The target was a YciI family protein from Weeksellaceae.

Target sequence: MKYFIVNYTHPDEEGWKKFLQPHIDFLVDCVSKGYIYSSGPIMDSNVRSAMIIFSVESKAEAERLISEDPYTIHGQVGSCTIFEWTPLFGIMSNGTNEIPQELIS

Starting nanobody, numbered sequentially along the chain: QVQLVESGGGLVQAGGTLKLSCAASGSISSFLAMAWYRQAPGKQRELVASIYSGSTTKYADSVKGRFTISKDNAENTLYLRMNSLKPEDTAVYYCKAIILPDQRVYDYWGQGTQVTVSS

Modelled complex:
């Protein structure tokens, strides 16, 4: 199991609002299937934005989920970045609270 | 840039069958999604069917059980097989492709193909 941080932008505010409920329904479905580690709006950005952290087996699986988001098919995603992430430290993390040696070499 | 060219439209009697094609200039195996939309005169363009990178498909309620979306990655072509056609299916049908080549989502549209269903 791997984690993927996805950041969306929604430059069309009216389009964002129009498809918000279908997007919420998609997120709820993903949560029920164990695909979402955490998700929420980015509050201090110039452009309406959100972060979704997927918990899936591969980057291809994260991309599949992005493709199925109603925002994607309805043209409401501007920027979309995807990075593999490893939770090591933090309250929400099930990590070791230490840095593995292979990340330092 | 992705170019999309629809074909296969025409005039057909109610109850008939048509198969639409959308030839893409890029490798569709790398696309996030492809879809068929339609627009009847005086109406807004509506989503008809979509196919996603994991091969999941979705359909508008008005076409479920009658239409089938599919793709051929080797031929870079999207298809819409339309069975049991009704006059209310009369519209211009558009192909759409959605890609994420780096950090940005791009939507590309074809020019459309006319489908006319007569009673």
């Amino acid at each position: 199991m791997k984690y993927f941080i996805v950041n969306y932008t929604h430059p069309d505010e009216e389009g964002w609002k129009k498809f918000l409920q279908p997007h919420i329904d998609f997120l709820v479905d993903c949560v029920s299937k164990g695909y979402i580690y955490s998700s929420g709006p980015i509050m201090d950005s110039n452009v309406r934005s959100a972060m979704i952290i997927f918990s899936v087996e591969s980057k291809a699986e994260a991309e599949r989920l992005i493709s199925e988001d109603p925002y994607t098919i309805h043209g409401q995603v501007g920027s979309c970045t995807i990075f593999e992430w490893t939770p090591l430290f933090g309250i929400m993390s099930n990590g070791t609270n230490e840095i593995p040696q292979e990340l330092i070499s | 840039q992705v170019q999309l060219v629809e074909s296969g439209g025409g005039l057909v009697q109610a109850g008939g069958t048509l198969k639409l094609s959308c030839a893409a200039s890029g490798s569709i195996s790398s696309f996030l999604a492809m879809a068929w939309y339609r627009q009847a005169p005086g109406k807004q363009r509506e989503l008809v069917a979509s196919i996603y990178s994991g091969s999941t498909t979705k359909y508008a309620d008005s076409v479920k059980g009658r239409f089938t979306i599919s793709k051929d990655n080797a031929e870079n072509t999207l298809y819409l097989r339309m069975n049991s056609l009704k006059p209310e299916d009369t519209a211009v049908y558009y192909c759409k492709a959605i890609i994420l080549p780096d950090q940005r989502v791009y939507d590309y549209w074809g020019q459309g193909t006319q489908v006319t269903v007569s009673s």

All structures and binding effects described here are model predictions, and experiments might show something different.

## Trial 1: position 103

The change p.Gln103Asp shortened a side chain in the binder's CDR3. Gln103 had packed against target Thr81 while its backbone hydrogen-bonded to Ser79 and Cys80, all in a target strand.

The change was predicted to strengthen binding, and the variant became the running best. Asp103 kept the backbone bonds but lost the Thr81 contact, so the contacts did not explain the gain. A short polar side chain may have favored the local shape of the loop.

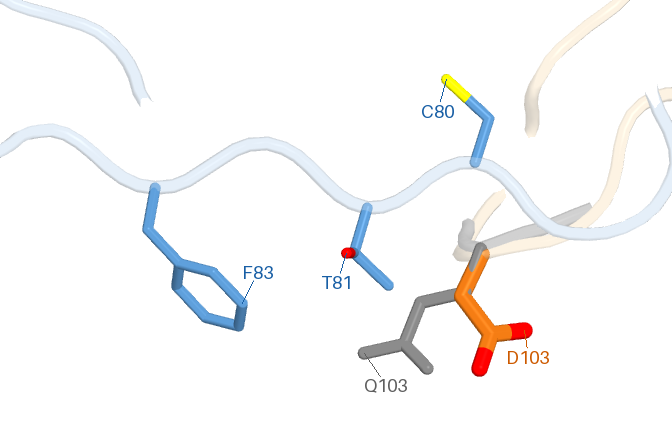
The change p.Gln103Asp near target Cys80, Thr81 and Phe83, with the old side chain gray, the new one orange and target residues blue. Each close-up shows one of several predicted models, with close polar atoms joined by dashes; the text counts only contacts that most of the models share.

## Trial 2: position 100

Also in CDR3, p.Leu100Trp replaced a leucine that rested against target Cys80.

Binding was predicted to strengthen, and this design took over as the running best. Trp100 packed against Glu63 and Ile66 in a target helix and Cys80, Thr81 and Ile82 in the strand, and it hydrogen-bonded to the Cys80 backbone. The broad indole ring probably covered surface that leucine could not reach, while also offering a hydrogen-bond donor.

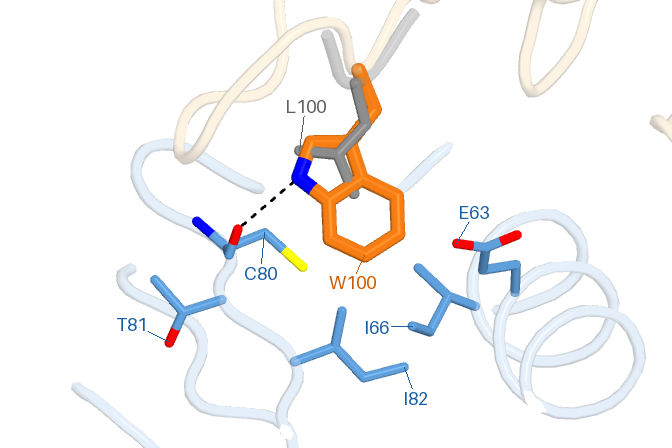
The change p.Leu100Trp with target Glu63, Ile66, Cys80, Thr81 and Ile82.

## Trial 3: position 103

With p.Asp103Trp, a large aromatic residue replaced the binder aspartate whose backbone bonded to target Ser79 and Cys80.

The change was predicted to weaken binding greatly and was discarded. No reliable bound arrangement emerged, so new contacts could not be assigned. The bulky ring may have disturbed the loop shape needed for pairing with the target strand.

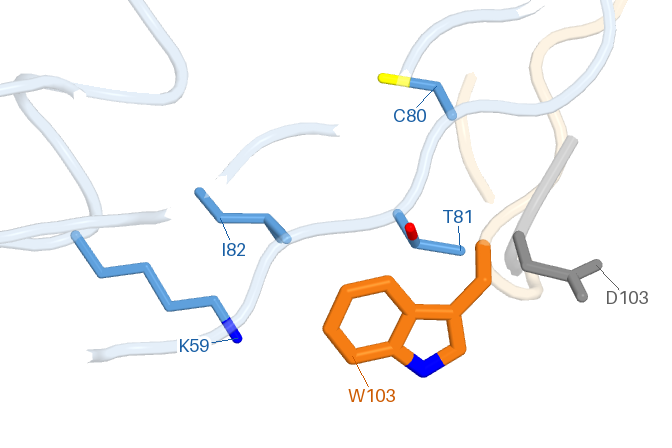
The change p.Asp103Trp, overlaid on the earlier pose, with target Lys59, Cys80, Thr81 and Ile82.

## Trial 4: position 32

In CDR1, p.Leu32Pro replaced a leucine lying against Ser67 of the target helix.

Predicted binding weakened sharply, and Leu32 stayed. The variant could not be placed on the target with confidence. Proline restricts the backbone and lacks an amide hydrogen, so it may have distorted CDR1 as well as removing the leucine's packing.

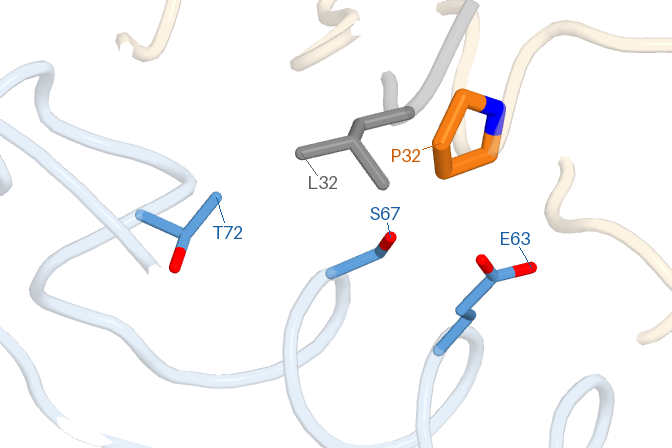
The change p.Leu32Pro with target Glu63, Ser67 and Thr72.

## Trial 5: position 107

The change p.Asp107Arg reversed the charge of a CDR3 residue that only grazed Gly75 in a target loop.

It was predicted to weaken binding severely and was not kept. The complex became uncertain, a result that so faint an original contact could not explain. Asp107 may have supported the conformation of CDR3, or the longer arginine may have lacked room.

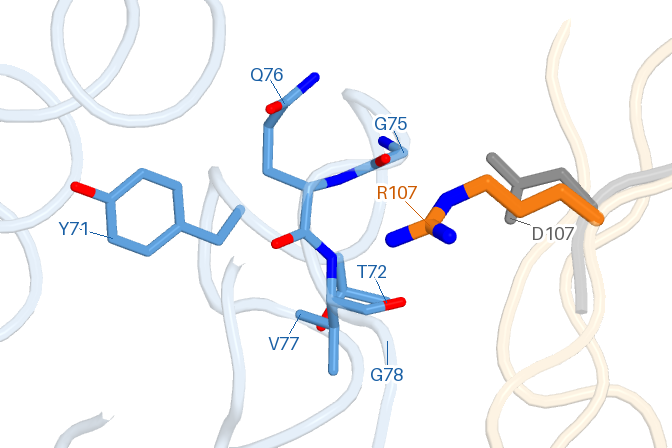
The change p.Asp107Arg, overlaid on the earlier pose, with target Tyr71, Thr72 and Gly75 through Gly78.

## Trial 6: position 103

Next, p.Asp103Leu put a nonpolar side chain of similar size at the CDR3 position whose backbone bonded to target Ser79 and Cys80.

Much weaker binding was predicted, and the running best kept Asp103. There was no dependable model of the complex. Since leucine is far smaller than tryptophan and also fared poorly, polarity probably mattered here as well as size.

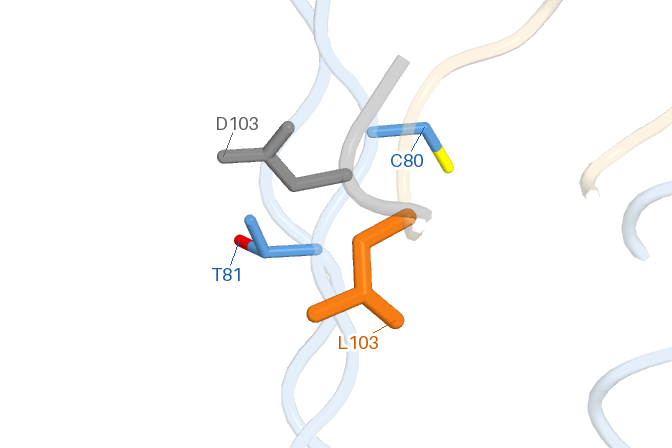
The change p.Asp103Leu, overlaid on the earlier pose, with target Cys80 and Thr81.

## Trial 7: positions 50 and 56

Two CDR2 changes came together, p.Ser50Gly and p.Thr56Ile. Ser50 had packed against target Ile73, and Thr56 had hydrogen-bonded to target Glu68.

The pair was predicted to weaken binding greatly, and both were dropped. The binding mode was left unresolved. Glycine removes the side chain that met Ile73, and isoleucine has no hydroxyl to offer Glu68. Either loss could have been responsible, and the trial did not separate them.

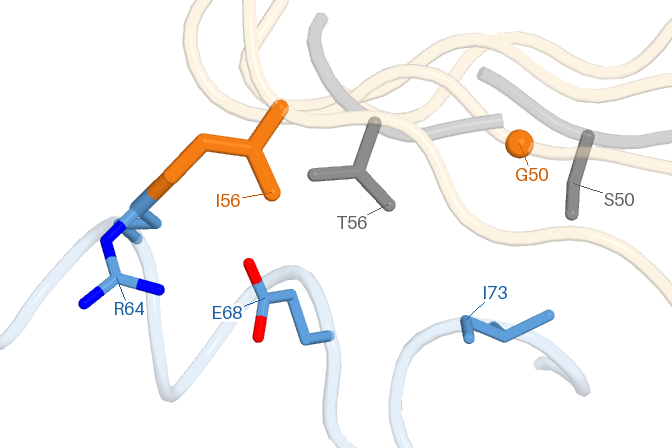
The changes p.Ser50Gly and p.Thr56Ile with target Arg64, Glu68 and Ile73.

## Trial 8: position 33

The CDR1 change p.Ala33Val enlarged a residue that lightly brushed target Ile73.

Binding was predicted to weaken substantially, so Ala33 remained. No trustworthy pose was found. Although valine might be expected to pack well against isoleucine, its branched side chain may have crowded Ile73 or neighboring binder residues.

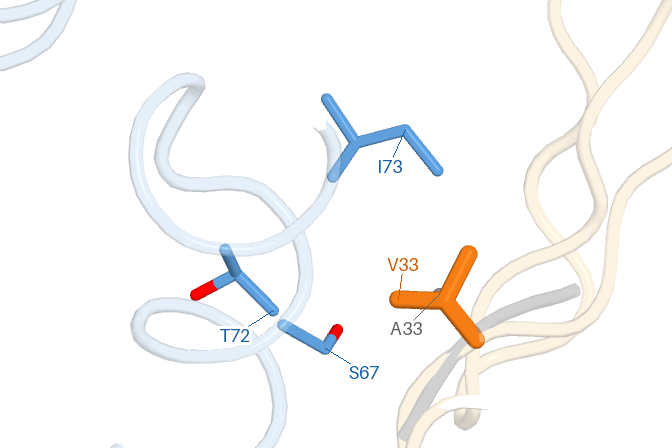
The change p.Ala33Val with target Ser67, Thr72 and Ile73.

## Trial 9: positions 53 and 98

This trial combined p.Ser53Leu in CDR2 with p.Ile98Val in CDR3. Ser53 had hydrogen-bonded to target Ser67, while Ile98 had packed against target Thr72 and Ile73.

Together they were predicted to strengthen binding greatly, and both entered the running best. Leu53 lay against Glu63, Arg64 and Ser67 of the target helix, with its backbone bonded to Ser67. Val98 made only faint contact with Thr72 and Ile73.

Leucine may have helped by covering the nonpolar stems of the charged helix residues, and valine may have eased crowding. Neither change was tested alone, so the gain belonged to the pair.

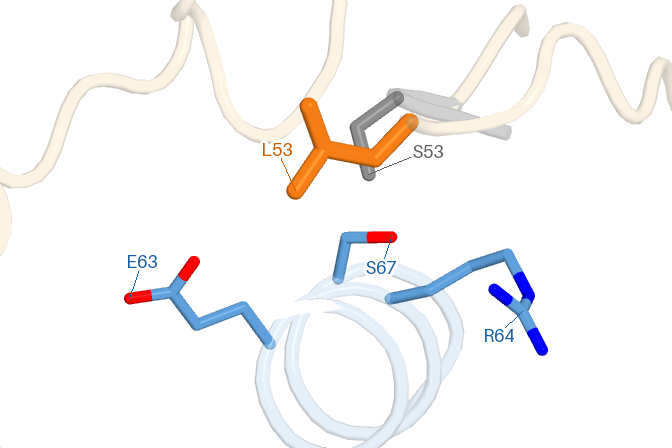
The change p.Ser53Leu with target Glu63, Arg64 and Ser67.

## Trial 10: position 104

The change p.Arg104Gln removed a positive charge from CDR3, where the arginine had only skimmed target Gly78, Ser79 and Cys80.

Predicted binding was essentially unchanged, and the running best retained Arg104. Gln104 packed against Ser79, while binder Trp100 lost its contact with target Thr81. These shifts may have offset each other, and the charge appeared to matter little.

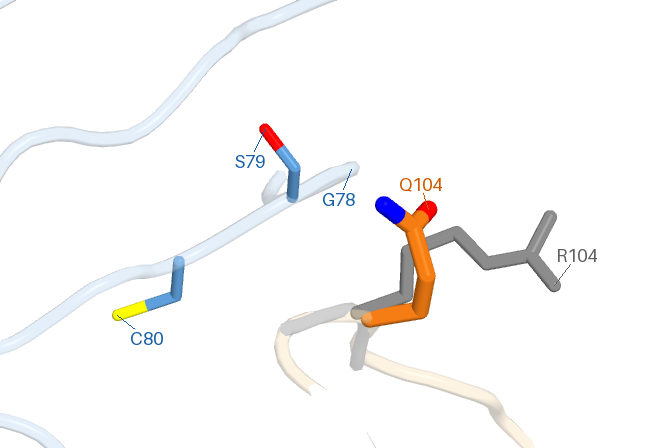
The change p.Arg104Gln with target Gly78, Ser79 and Cys80.

## Trial 11: position 35

At the end of CDR1, p.Ala35Gly removed a methyl group that sat in marginal contact with target Ile73.

This was predicted to weaken binding markedly, and the alanine was kept. The variant had no convincing placement on the target. The lost contact seemed too slight to account for this, but glycine's flexibility may have loosened the binder surface around Ile73.

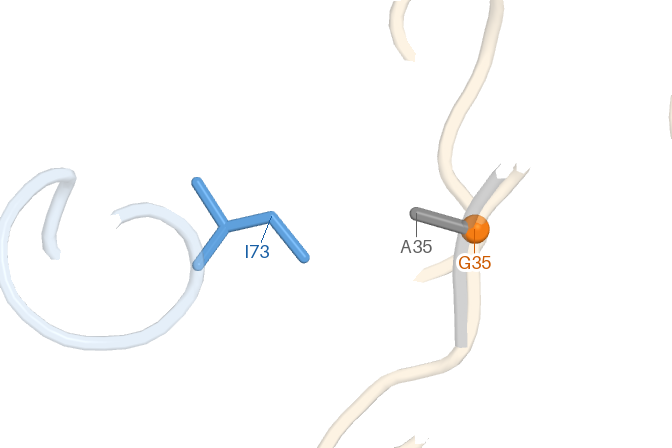
The change p.Ala35Gly, overlaid on the earlier pose, with target Ile73.

## Trial 12: position 54

In CDR2, p.Gly54Glu added an acidic side chain where the glycine had just reached target Arg64.

The variant was predicted to bind far more weakly and was set aside. A salt bridge to Arg64 might have seemed plausible, but no confident complex was obtained. Glycine permits backbone angles that other residues resist, and the CDR2 turn may have depended on them.

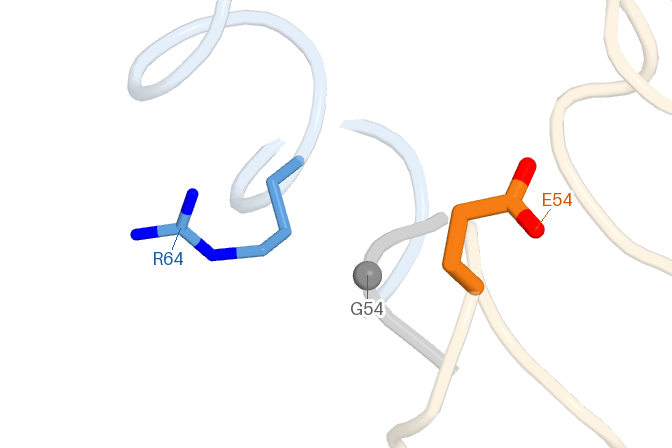
The change p.Gly54Glu, overlaid on the earlier pose, with target Arg64.

## Trial 13: positions 35 and 103

Here p.Ala35Trp in CDR1 accompanied p.Asp103Gln, a return to the starting residue in CDR3. Ala35 had grazed target Ile73. In the current running best, Asp103 paired with the backbone of target Cys80 and packed against Thr81.

A large weakening of binding was predicted, and neither change was carried forward. The pose became unreliable. Glutamine had been less favorable than aspartate in the first trial but compatible with the starting complex, which made crowding by Trp35 the likelier main cause, though it was not isolated.

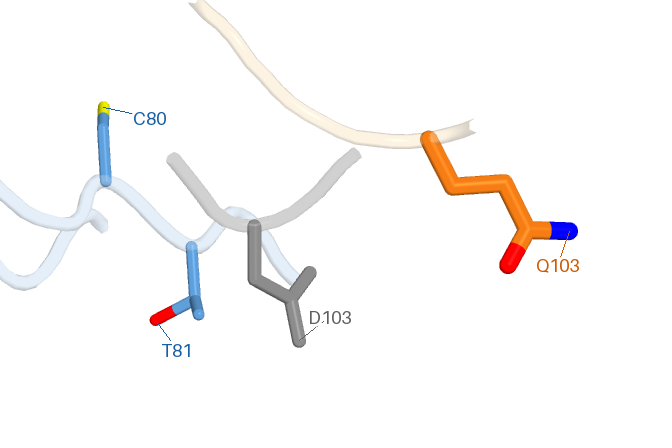
The change p.Asp103Gln, overlaid on the earlier pose, with target Cys80 and Thr81.

## Trial 14: position 96

The change p.Lys96Asp reversed the charge at the base of CDR3, where the lysine hydrogen-bonded to the backbone of target Ile73.

Binding was predicted to weaken greatly, and Lys96 was retained. The binder adopted a different pose, in which Asp96 formed a salt bridge with target Lys17. Aspartate is short and cannot donate a hydrogen bond to a backbone carbonyl as lysine can. The change probably removed an anchor for the original pose, and the new ion pair did not compensate.

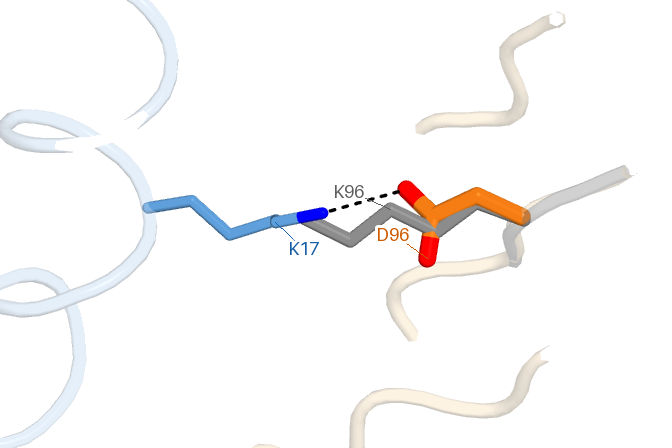
The change p.Lys96Asp with target Lys17, the earlier binder overlaid on the variant's pose.

## Trial 15: position 53

With p.Leu53Pro, proline replaced the CDR2 leucine that packed against target Glu63, Arg64 and Ser67 and bonded to Ser67 through its backbone.

The prediction was for greatly weakened binding, so the running best stood. No bound structure could be assigned confidently. Proline's ring may have forced the CDR2 turn out of shape, disturbing its neighbors as well as its own contacts.

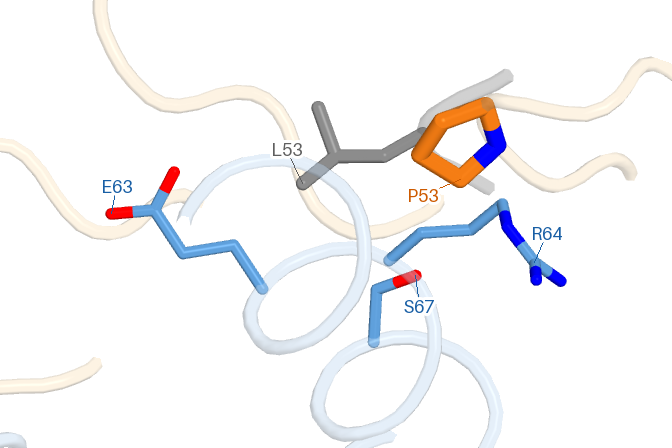
The change p.Leu53Pro with target Glu63, Arg64 and Ser67.

## Trial 16: position 103

The CDR3 change p.Asp103Asn removed the charge but kept the shape of the residue that paired with the target Cys80 backbone and touched Thr81.

It left predicted binding about the same, and Asp103 stayed. Asn103 preserved both interactions, although binder Trp100 lost its contact with Thr81. Taken with the glutamine, leucine and tryptophan variants, this suggested that the position favored a short polar side chain without requiring a negative charge.

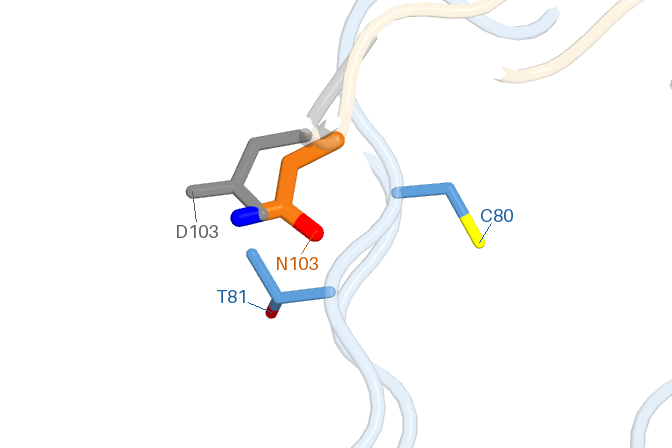
The change p.Asp103Asn with target Cys80 and Thr81.

## Trial 17: position 53

The change p.Leu53Ile moved the branch point of the CDR2 side chain lying against target Glu63, Arg64 and Ser67, at a position whose backbone also bonded to Ser67.

No appreciable difference in binding was predicted, and the running best kept Leu53. Ile53 retained only the packing against Arg64, and binder Leu32 lost a contact with target Thr72. The thinner contacts did not explain the even result, but they suggested that leucine's exact fit and the backbone bond were dispensable.

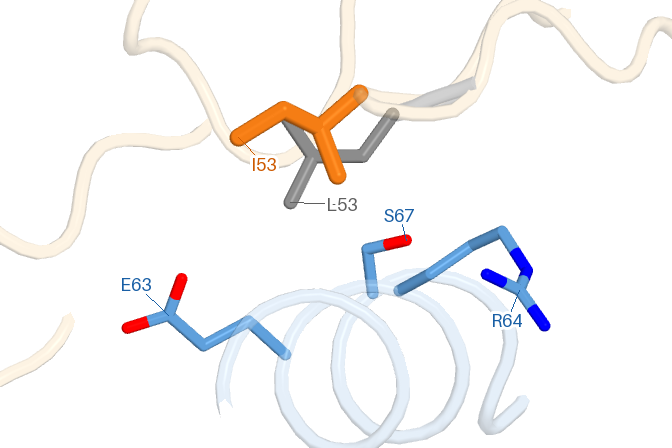
The change p.Leu53Ile with target Glu63, Arg64 and Ser67.

## The resulting design

The best design overall came from trial 9 and carried p.Ser53Leu, p.Ile98Val, p.Leu100Trp and p.Gln103Asp. It was predicted to bind far more strongly than the starting nanobody, with a confidently modelled interface.

Final sequence: QVQLVESGGGLVQAGGTLKLSCAASGSISSFLAMAWYRQAPGKQRELVASIYLGSTTKYADSVKGRFTISKDNAENTLYLRMNSLKPEDTAVYYCKAVIWPDDRVYDYWGQGTQVTVSS

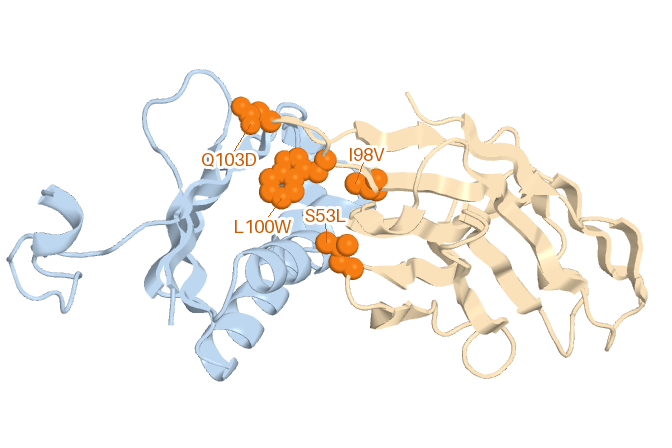
The whole final complex, with the target pale blue, the binder pale orange and side chains that differ from the start as orange spheres.

## What this target wants from a binder

Along the target strand, the predictions favored backbone pairing, with binder Asp103 bonded to Cys80 and binder Val105 to Gly78. Position 103 did best with a short polar residue, aspartate or asparagine. At position 100, tryptophan was preferred to leucine and spanned target Ile66 and Cys80 through Ile82.

Target Ile73 formed another focus. Binder Leu47 and Ser50 packed against it, while Tyr37 and Lys96 hydrogen-bonded to its backbone. The predictions favored keeping lysine at 96 and alanine at nearby positions 33 and 35.

Along the target helix, binder Leu32 and Tyr52 rested on Ser67, and Thr56 offered a hydroxyl to Glu68. Leucine or isoleucine at 53, against target Arg64, did about equally well alongside Val98.

The predictions argued against proline at binder positions 32 and 53, leucine or tryptophan at 103, charge reversal at 96 or 107, and the pairing of Gly50 with Ile56. They also disfavored valine at 33, glycine at 35 and glutamate at 54, all positions where faint contact with the target had not meant freedom to change.